Designing a minibinder against a bacterial glycosyl transferase domain

The binder covers a mixed surface on its target, a bacterial glycosyl transferase family 28 C-terminal domain-containing protein. That surface includes a helix at the end of the chain with exposed hydrophobic side chains, the loop leading into it, and neighbouring helices rich in polar residues.

Target: MIFVVLGTHELPFTRLLREVEKQIISGNIKEEVIVQQGHTPYESPHMNMMTFTSYEEMERLYREASMIITHGGTGSITTGAKMGKKMIAAPRLMKYGEHNDDHQLEIVQQFEKTGHILAWYENEDFSEVLKKAKQFEPVPFVSGNDEIISIVRSFIDKHA

Starting binder, 63 residues in three helices: SFKDLLKEIPFLMFENGFTIVEAIDSMDDIFELLKSKGFKVSEEDYKLFFKFLKDIVEEQEKR

This is the structural model for those sequences.
């Protein structure tokens, strides 16, 4: 199944859901689609919609998914990347009322440049990104968090 | 100063071989660490830290 993640942002991201629905109707997506829609008001007979669910259920859906389609939130991207998941990230954009700034665009660009994800930018053909996804092997993302925090703590203690 | 820490921590991470995406993944924890040390942190500090991360990577790419 394909898991679509919109996160918890209060502004709607219907643009992504309309595009995913279009790919289902056109036959480019044939798997079951489960959507964590958050605050986005959207209904579809083609997708299994939920607003929010438990952390445990989110983790289960991430692990079971054959592919993840996500907004450009760092947490959503890194969760899937740490599990080695194939992901397409679509940044929320200020111009469409999806976010208060374009920060997600910058996040998605960095994770794409380093080979961890595929990206769907505005004005791109989503079906072409789906074709790329068939052959996409994500660069493994290994958390350096413990080592980073240790190094930064030592630095702060020495210079503070 | 606190502003000096926001500028220097990005350099420290890259000198130790971490990537920008590893730094981005750790930003929340880095800022919790700064708060635990008594620093007052704002959203503008988060944005400034991210700007320093990008500036360093962009400078490296120009070489």
């Amino acid at each position: 199944m394909i898991f679509v993640v919109l996160g918890t942002h209060e502004l709607p991201f219907t643009r992504l859901l309309r595009e995913v629905e279009k790919q289902i109707i056109s036959g480019n997506i044939k798997e079951e689609v489960i959507v964590q829609q958050g605050h986005t008001p959207y209904e579809s007979p083609h997708m299994n919609m939920m607003t929010f669910t438990s952390y445990e259920e989110m983790e289960r859906l991430y692990r079971e998914a054959s592919m993840i389609i996500t907004h450009g939130g760092t947490g959503s991207i890194t969760t899937g990347a740490k599990m080695g998941k194939k992901m397409i990230a679509a940044p929320r954009l200020m111009k469409y009322g999806e976010h208060n700034d374009d920060h997600q665009l910058e996040i998605v660009q960095q994770f794409e440049k380093t080979g961890h994800i595929l990206a769907w930018y505005e004005n791109e053909d989503f079906s072409e990104v789906l074709k790329k996804a068939k052959q996409f092997e994500p660069v493994p993302f290994v958390s350096g968090n413990d080592e980073i925090i240790s190094i930064v703590r030592s630095f702060i203690d020495k210079h503070a | 100063s606190f502003k000096d820490l926001l500028k220097e921590i990005p350099f420290l991470m890259f000198e130790n071989g971490f990537t920008i995406v590893e730094a981005i993944d750790s930003m929340d924890d880095i800022f919790e660490l700064l708060k635990s040390k008594g620093f007052k942190v704002s959203e503008e500090d988060y944005k400034l830290f991210f700007k320093f991360l990008k500036d360093i990577v962009e400078e490296q790419e120009k070489r």

All structures and outcomes here are computed predictions, with no assay behind them. Each variant makes substitutions in the incumbent, the best binder so far, and is compared with it.

Q: Binder I20, in helix 2, rests against target Q110. Is I20->K predicted to bind better, worse or the same?

A: Far worse. The model cannot place the variant reliably, so no contacts explain the loss. A charge may be unwelcome at this site.

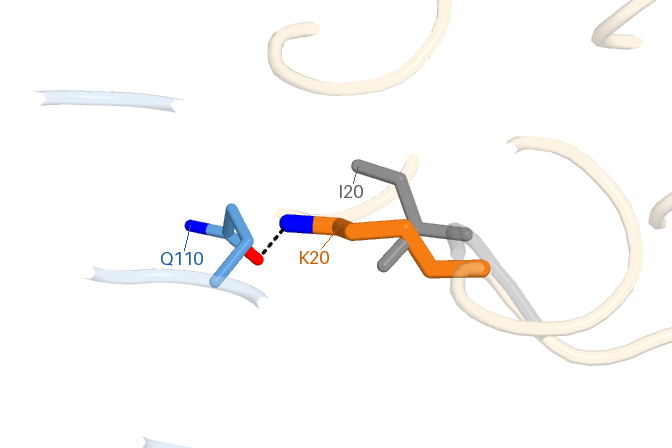
I20->K near target Q110, with the old side chain gray, the new one orange and target residues blue. Only one of the repeated predictions is pictured each time, with dashes for its possible hydrogen bonds; the description keeps to bonds found in a majority of the models.

Q: Binder loop residue F18 touches target E147, I148 and I151, while helix 2's D25 touches target T78 and F141 and forms a salt bridge with K82. Would F18->Y with D25->S bind better or worse in the model?

A: Worse than the incumbent. Y18 meets target G144 and I148, hydrogen bonding to the latter's backbone, but leaves E147 and I151. S25 loses the salt bridge. Either change could be responsible.

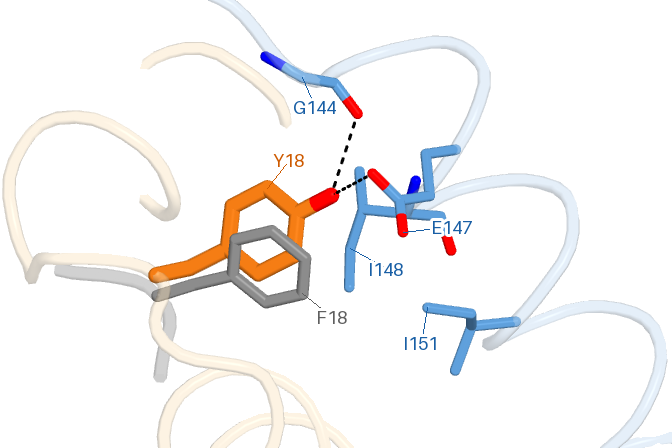
F18->Y with target G144, E147, I148 and I151.

Q: Does D25->R, replacing the binder's partner for target K82, damage predicted binding?

A: It does, severely. R25 hydrogen bonds to target H116 and touches F141 and V142, but the salt bridge disappears and binder V21 and I24 lose contacts. A positive charge probably suits K82's neighbourhood poorly.

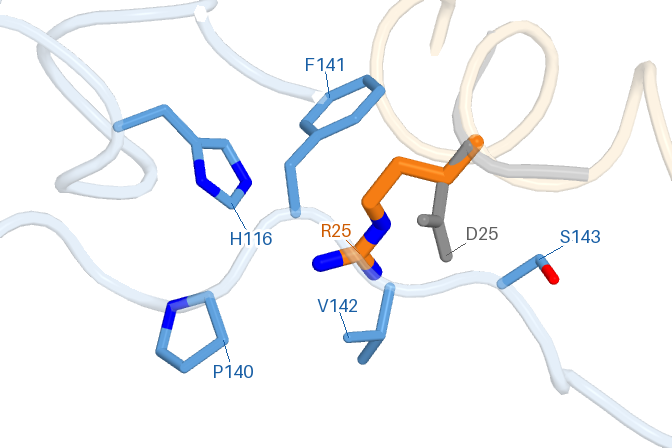
D25->R, with the old binder laid onto the new pose, near target H116, F141, V142 and S143.

Q: Binder P10, in helix 1, has no steady target contact. Is P10->A predicted to be better, worse or the same?

A: Better, and it becomes the incumbent. A10 has no steady contact either, though binder I30 now reaches target V152. Proline disrupts helical hydrogen bonding, so alanine plausibly steadies the helix.

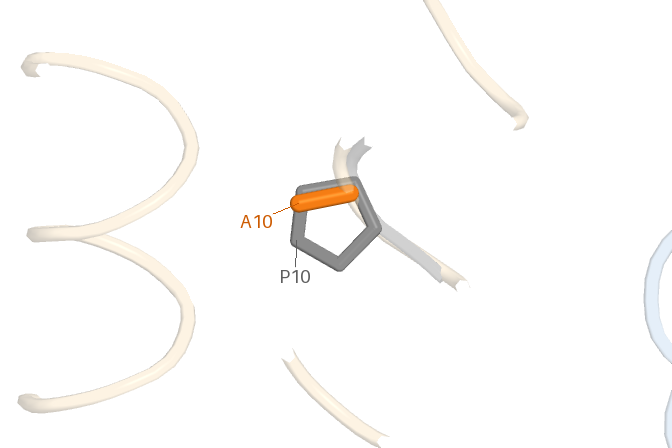
P10->A, with no target residue close enough to draw.

Q: Binder K37, in helix 2, touches target I156 and forms a salt bridge with D157. Would K37->V improve or worsen modelled binding?

A: Neither; it is about the same, and K37 stays. Valine only grazes I156 and cannot pair with D157, suggesting that this peripheral bridge contributes little.

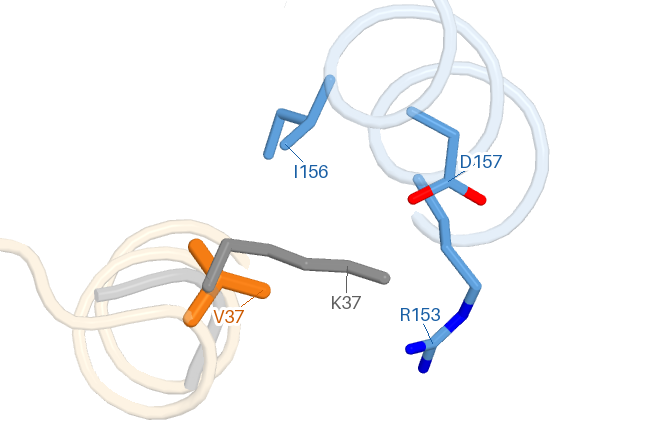
K37->V with target R153, I156 and D157.

Q: Binder E61, in helix 3, forms a salt bridge with target K113. Does E61->M harm predicted binding?

A: It doesn't; the prediction holds steady, and E61 stays. M61 finds no lasting contact. The lost bridge may be worth little because water competes for exposed charges.

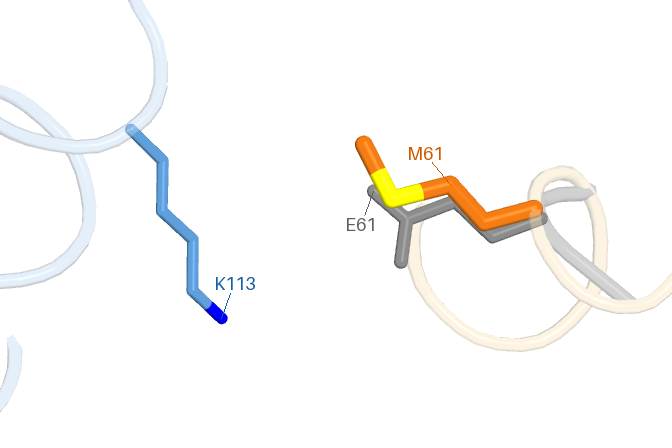
E61->M near target K113.

Q: Binder N16, in helix 1, touches target I151, and helix 2's L33 lies against target V152, R153 and I156. How does N16->L with L33->Y compare in predicted binding?

A: It is worse. L16 adds target I148, while Y33 trades V152 for D157, with which it hydrogen bonds. Binder I9, L12 and M13 each lose a hydrophobic contact, though others form. Helix 1 may sit less well, but neither substitution can be singled out.

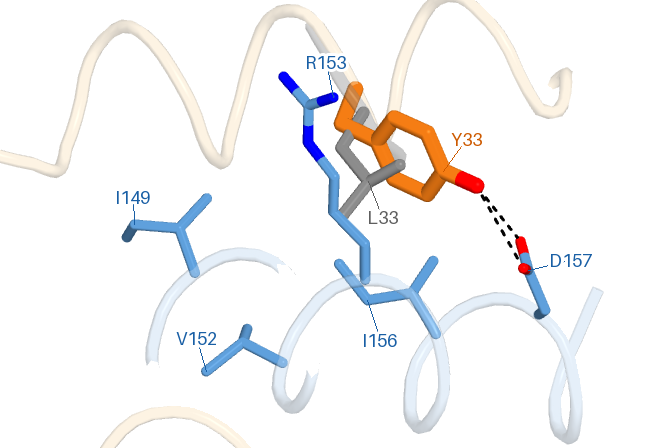
L33->Y with target I149, V152, R153, I156 and D157.

Q: Binder M13, in helix 1, touches target I148, and helix 2's V21 nestles among target Q110, F111, T114 and F141. Would M13->S with V21->M be expected to bind better or worse?

A: Far worse, with no trustworthy placement of the binder. Serine may remove useful hydrophobic surface, or methionine may crowd its site; this variant cannot tell us which.

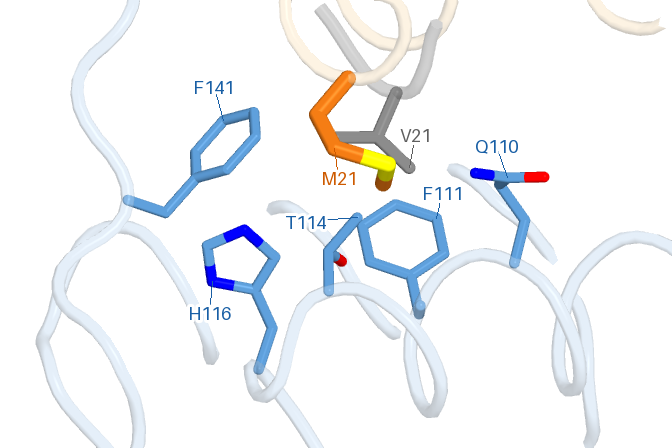
V21->M with target Q110, F111, T114, H116 and F141.

Q: Binder I24, in helix 2, touches target I107 and Q110. Does I24->Y damage modelled binding?

A: No, it stays about level, and I24 is retained. Tyrosine keeps both partners, although binder F50 loses target I107. The site seems to accommodate a ring without rewarding it.

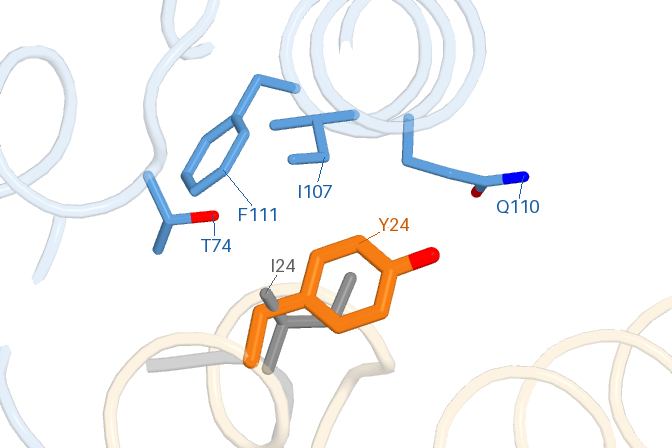
I24->Y with target T74, I107, Q110 and F111.

Q: Binder F18 covers target E147, I148 and I151. Is F18->N predicted to be better, worse or the same?

A: Far worse. N18 keeps only I148, and binder I30 loses target I148 and V152. A small polar amide probably cannot replace the ring's coverage of this hydrophobic patch.

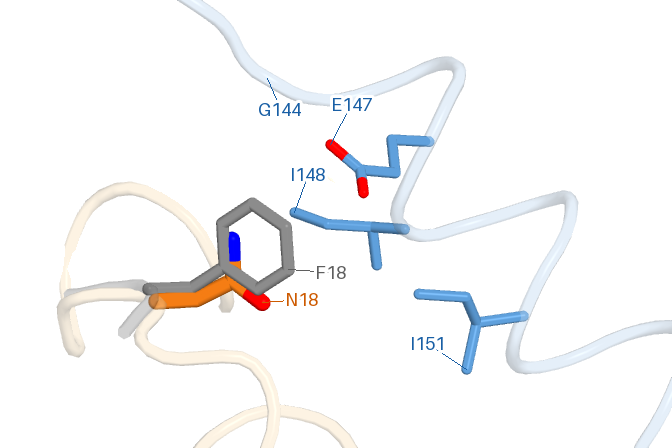
F18->N with target G144, E147, I148 and I151.

Q: Binder V21 sits among target Q110, F111, T114 and F141. Would V21->I bind better or worse in the model?

A: Far worse than the incumbent. I21 keeps those partners and adds target H116, but binder E22 loses target F141 and binder I24 swaps target I107 for F111. Even one extra carbon may displace helix 2, which would also fit the earlier result with methionine.

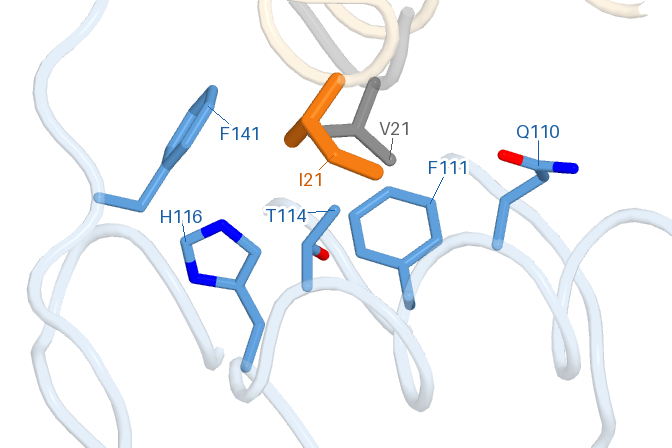
V21->I with target Q110, F111, T114, H116 and F141.

Q: Binder I9, in helix 1, touches target V152 and F155. Does I9->T hurt predicted binding?

A: It doesn't; the result is much the same, and I9 stays. T9 keeps V152 but loses F155, which binder L5, E8 and L12 may cover well enough.

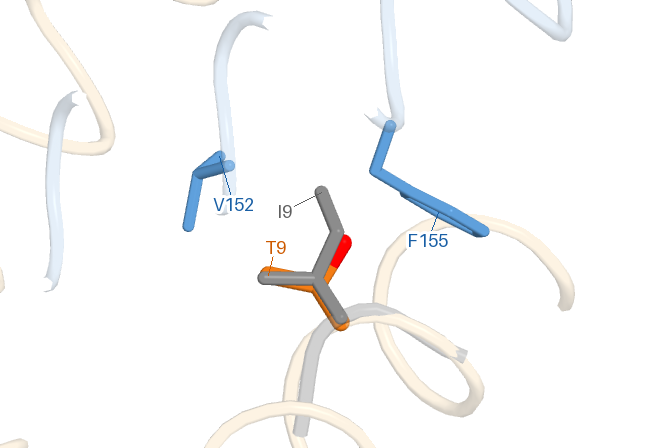
I9->T with target V152 and F155.

Q: Binder D25 touches target T78 and F141 and pairs with K82. Is D25->E predicted to be better, worse or the same?

A: Better, making it the incumbent. E25 keeps all three partners and adds a hydrogen bond to target S143. The longer side chain apparently reaches the loop while preserving the charge pair that serine and arginine lose.

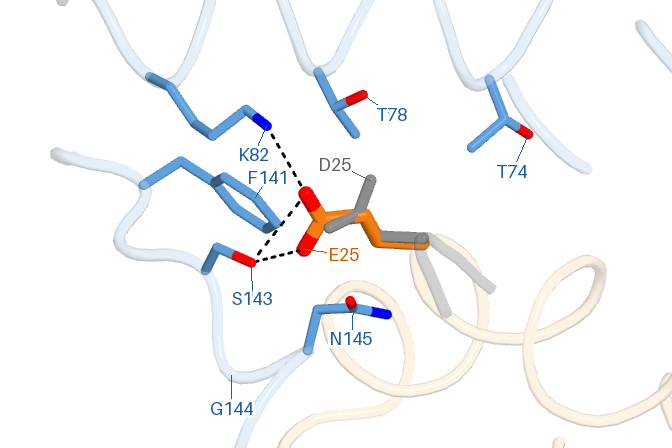
D25->E with target T74, T78, K82, F141, S143, G144 and N145.

Q: Binder L5, in helix 1, leans on target F155. Would L5->M raise or lower predicted affinity?

A: Neither appreciably, so L5 stays. Methionine touches the same ring, and similar size and hydrophobicity likely make the two interchangeable.

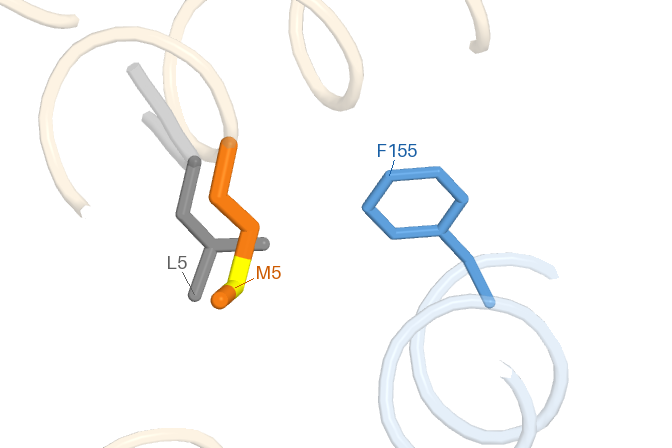
L5->M with target F155.

Q: Binder M13 touches target I148, and helix 2's E22 touches target F141. Does M13->I with E22->Q damage modelled binding?

A: It doesn't; the prediction improves, and both enter the incumbent. I13 keeps I148, while Q22 keeps F141 and hydrogen bonds to the backbone of target V142. Binder I9 and F18 gain contacts, and I30 loses some. Glutamine's amide can donate a hydrogen bond where glutamate cannot, which may help, but neither substitution is tested alone.

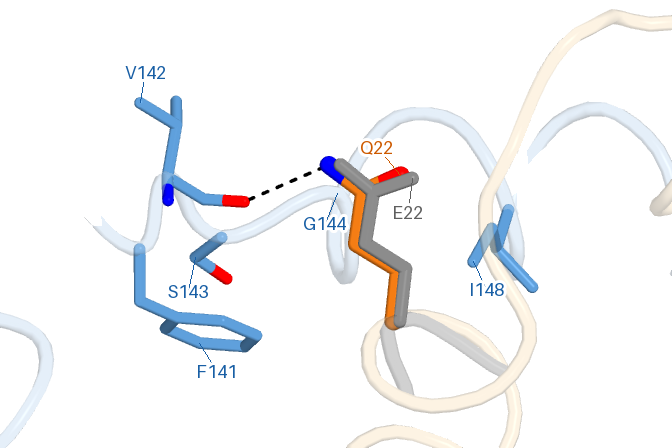
E22->Q with target F141, V142, S143, G144 and I148.

Q: Binder E25 engages target T78, K82, F141 and S143, while its neighbour S26 hydrogen bonds to target N145 and touches I148. How does E25->D with S26->E compare in predicted binding?

A: It is worse. D25 keeps the salt bridge and hydrogen bonds to T78 but loses S143. E26 bonds to the backbone of N145, and binder D29 loses its bond to that residue. Undoing the earlier gain at position 25 probably contributes, leaving the effect of E26 uncertain.

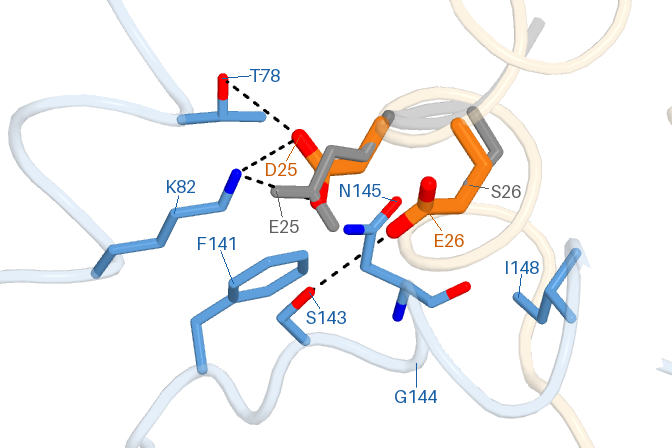
E25->D and S26->E with target T78, K82, F141, S143, G144, N145 and I148.

The best design carries P10->A, M13->I, E22->Q and D25->E. It is predicted to bind far better than the start, with a confidently modelled interface.

Final binder: SFKDLLKEIAFLIFENGFTIVQAIESMDDIFELLKSKGFKVSEEDYKLFFKFLKDIVEEQEKR

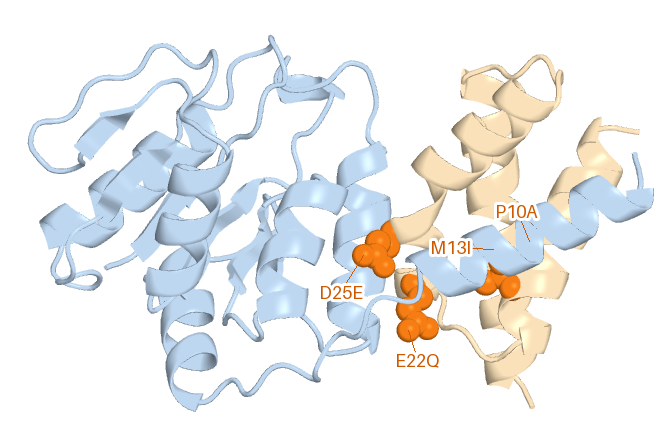
The whole final complex, with the target pale blue, the binder pale orange and side chains that differ from the start as orange spheres.

The predictions favor hydrophobic coverage of target I148, I151, V152, F155 and I156, supplied by binder helix 1, L33 and especially F18. In binder helix 2, they favor isoleucine over lysine at 20, a compact valine at 21 against target F111 and F141, and glutamate at 25 to reach both target K82 and S143. Alanine is preferred to proline at binder position 10, and I13 with Q22 is favored as a pair.

Binder positions 5, 9 and 24 tolerate the substitutions tried, and the salt bridges from binder K37 and E61 each appear dispensable. The predictions argue against a positive charge at binder position 20 or 25, extra bulk at 21, and a small polar residue at 18.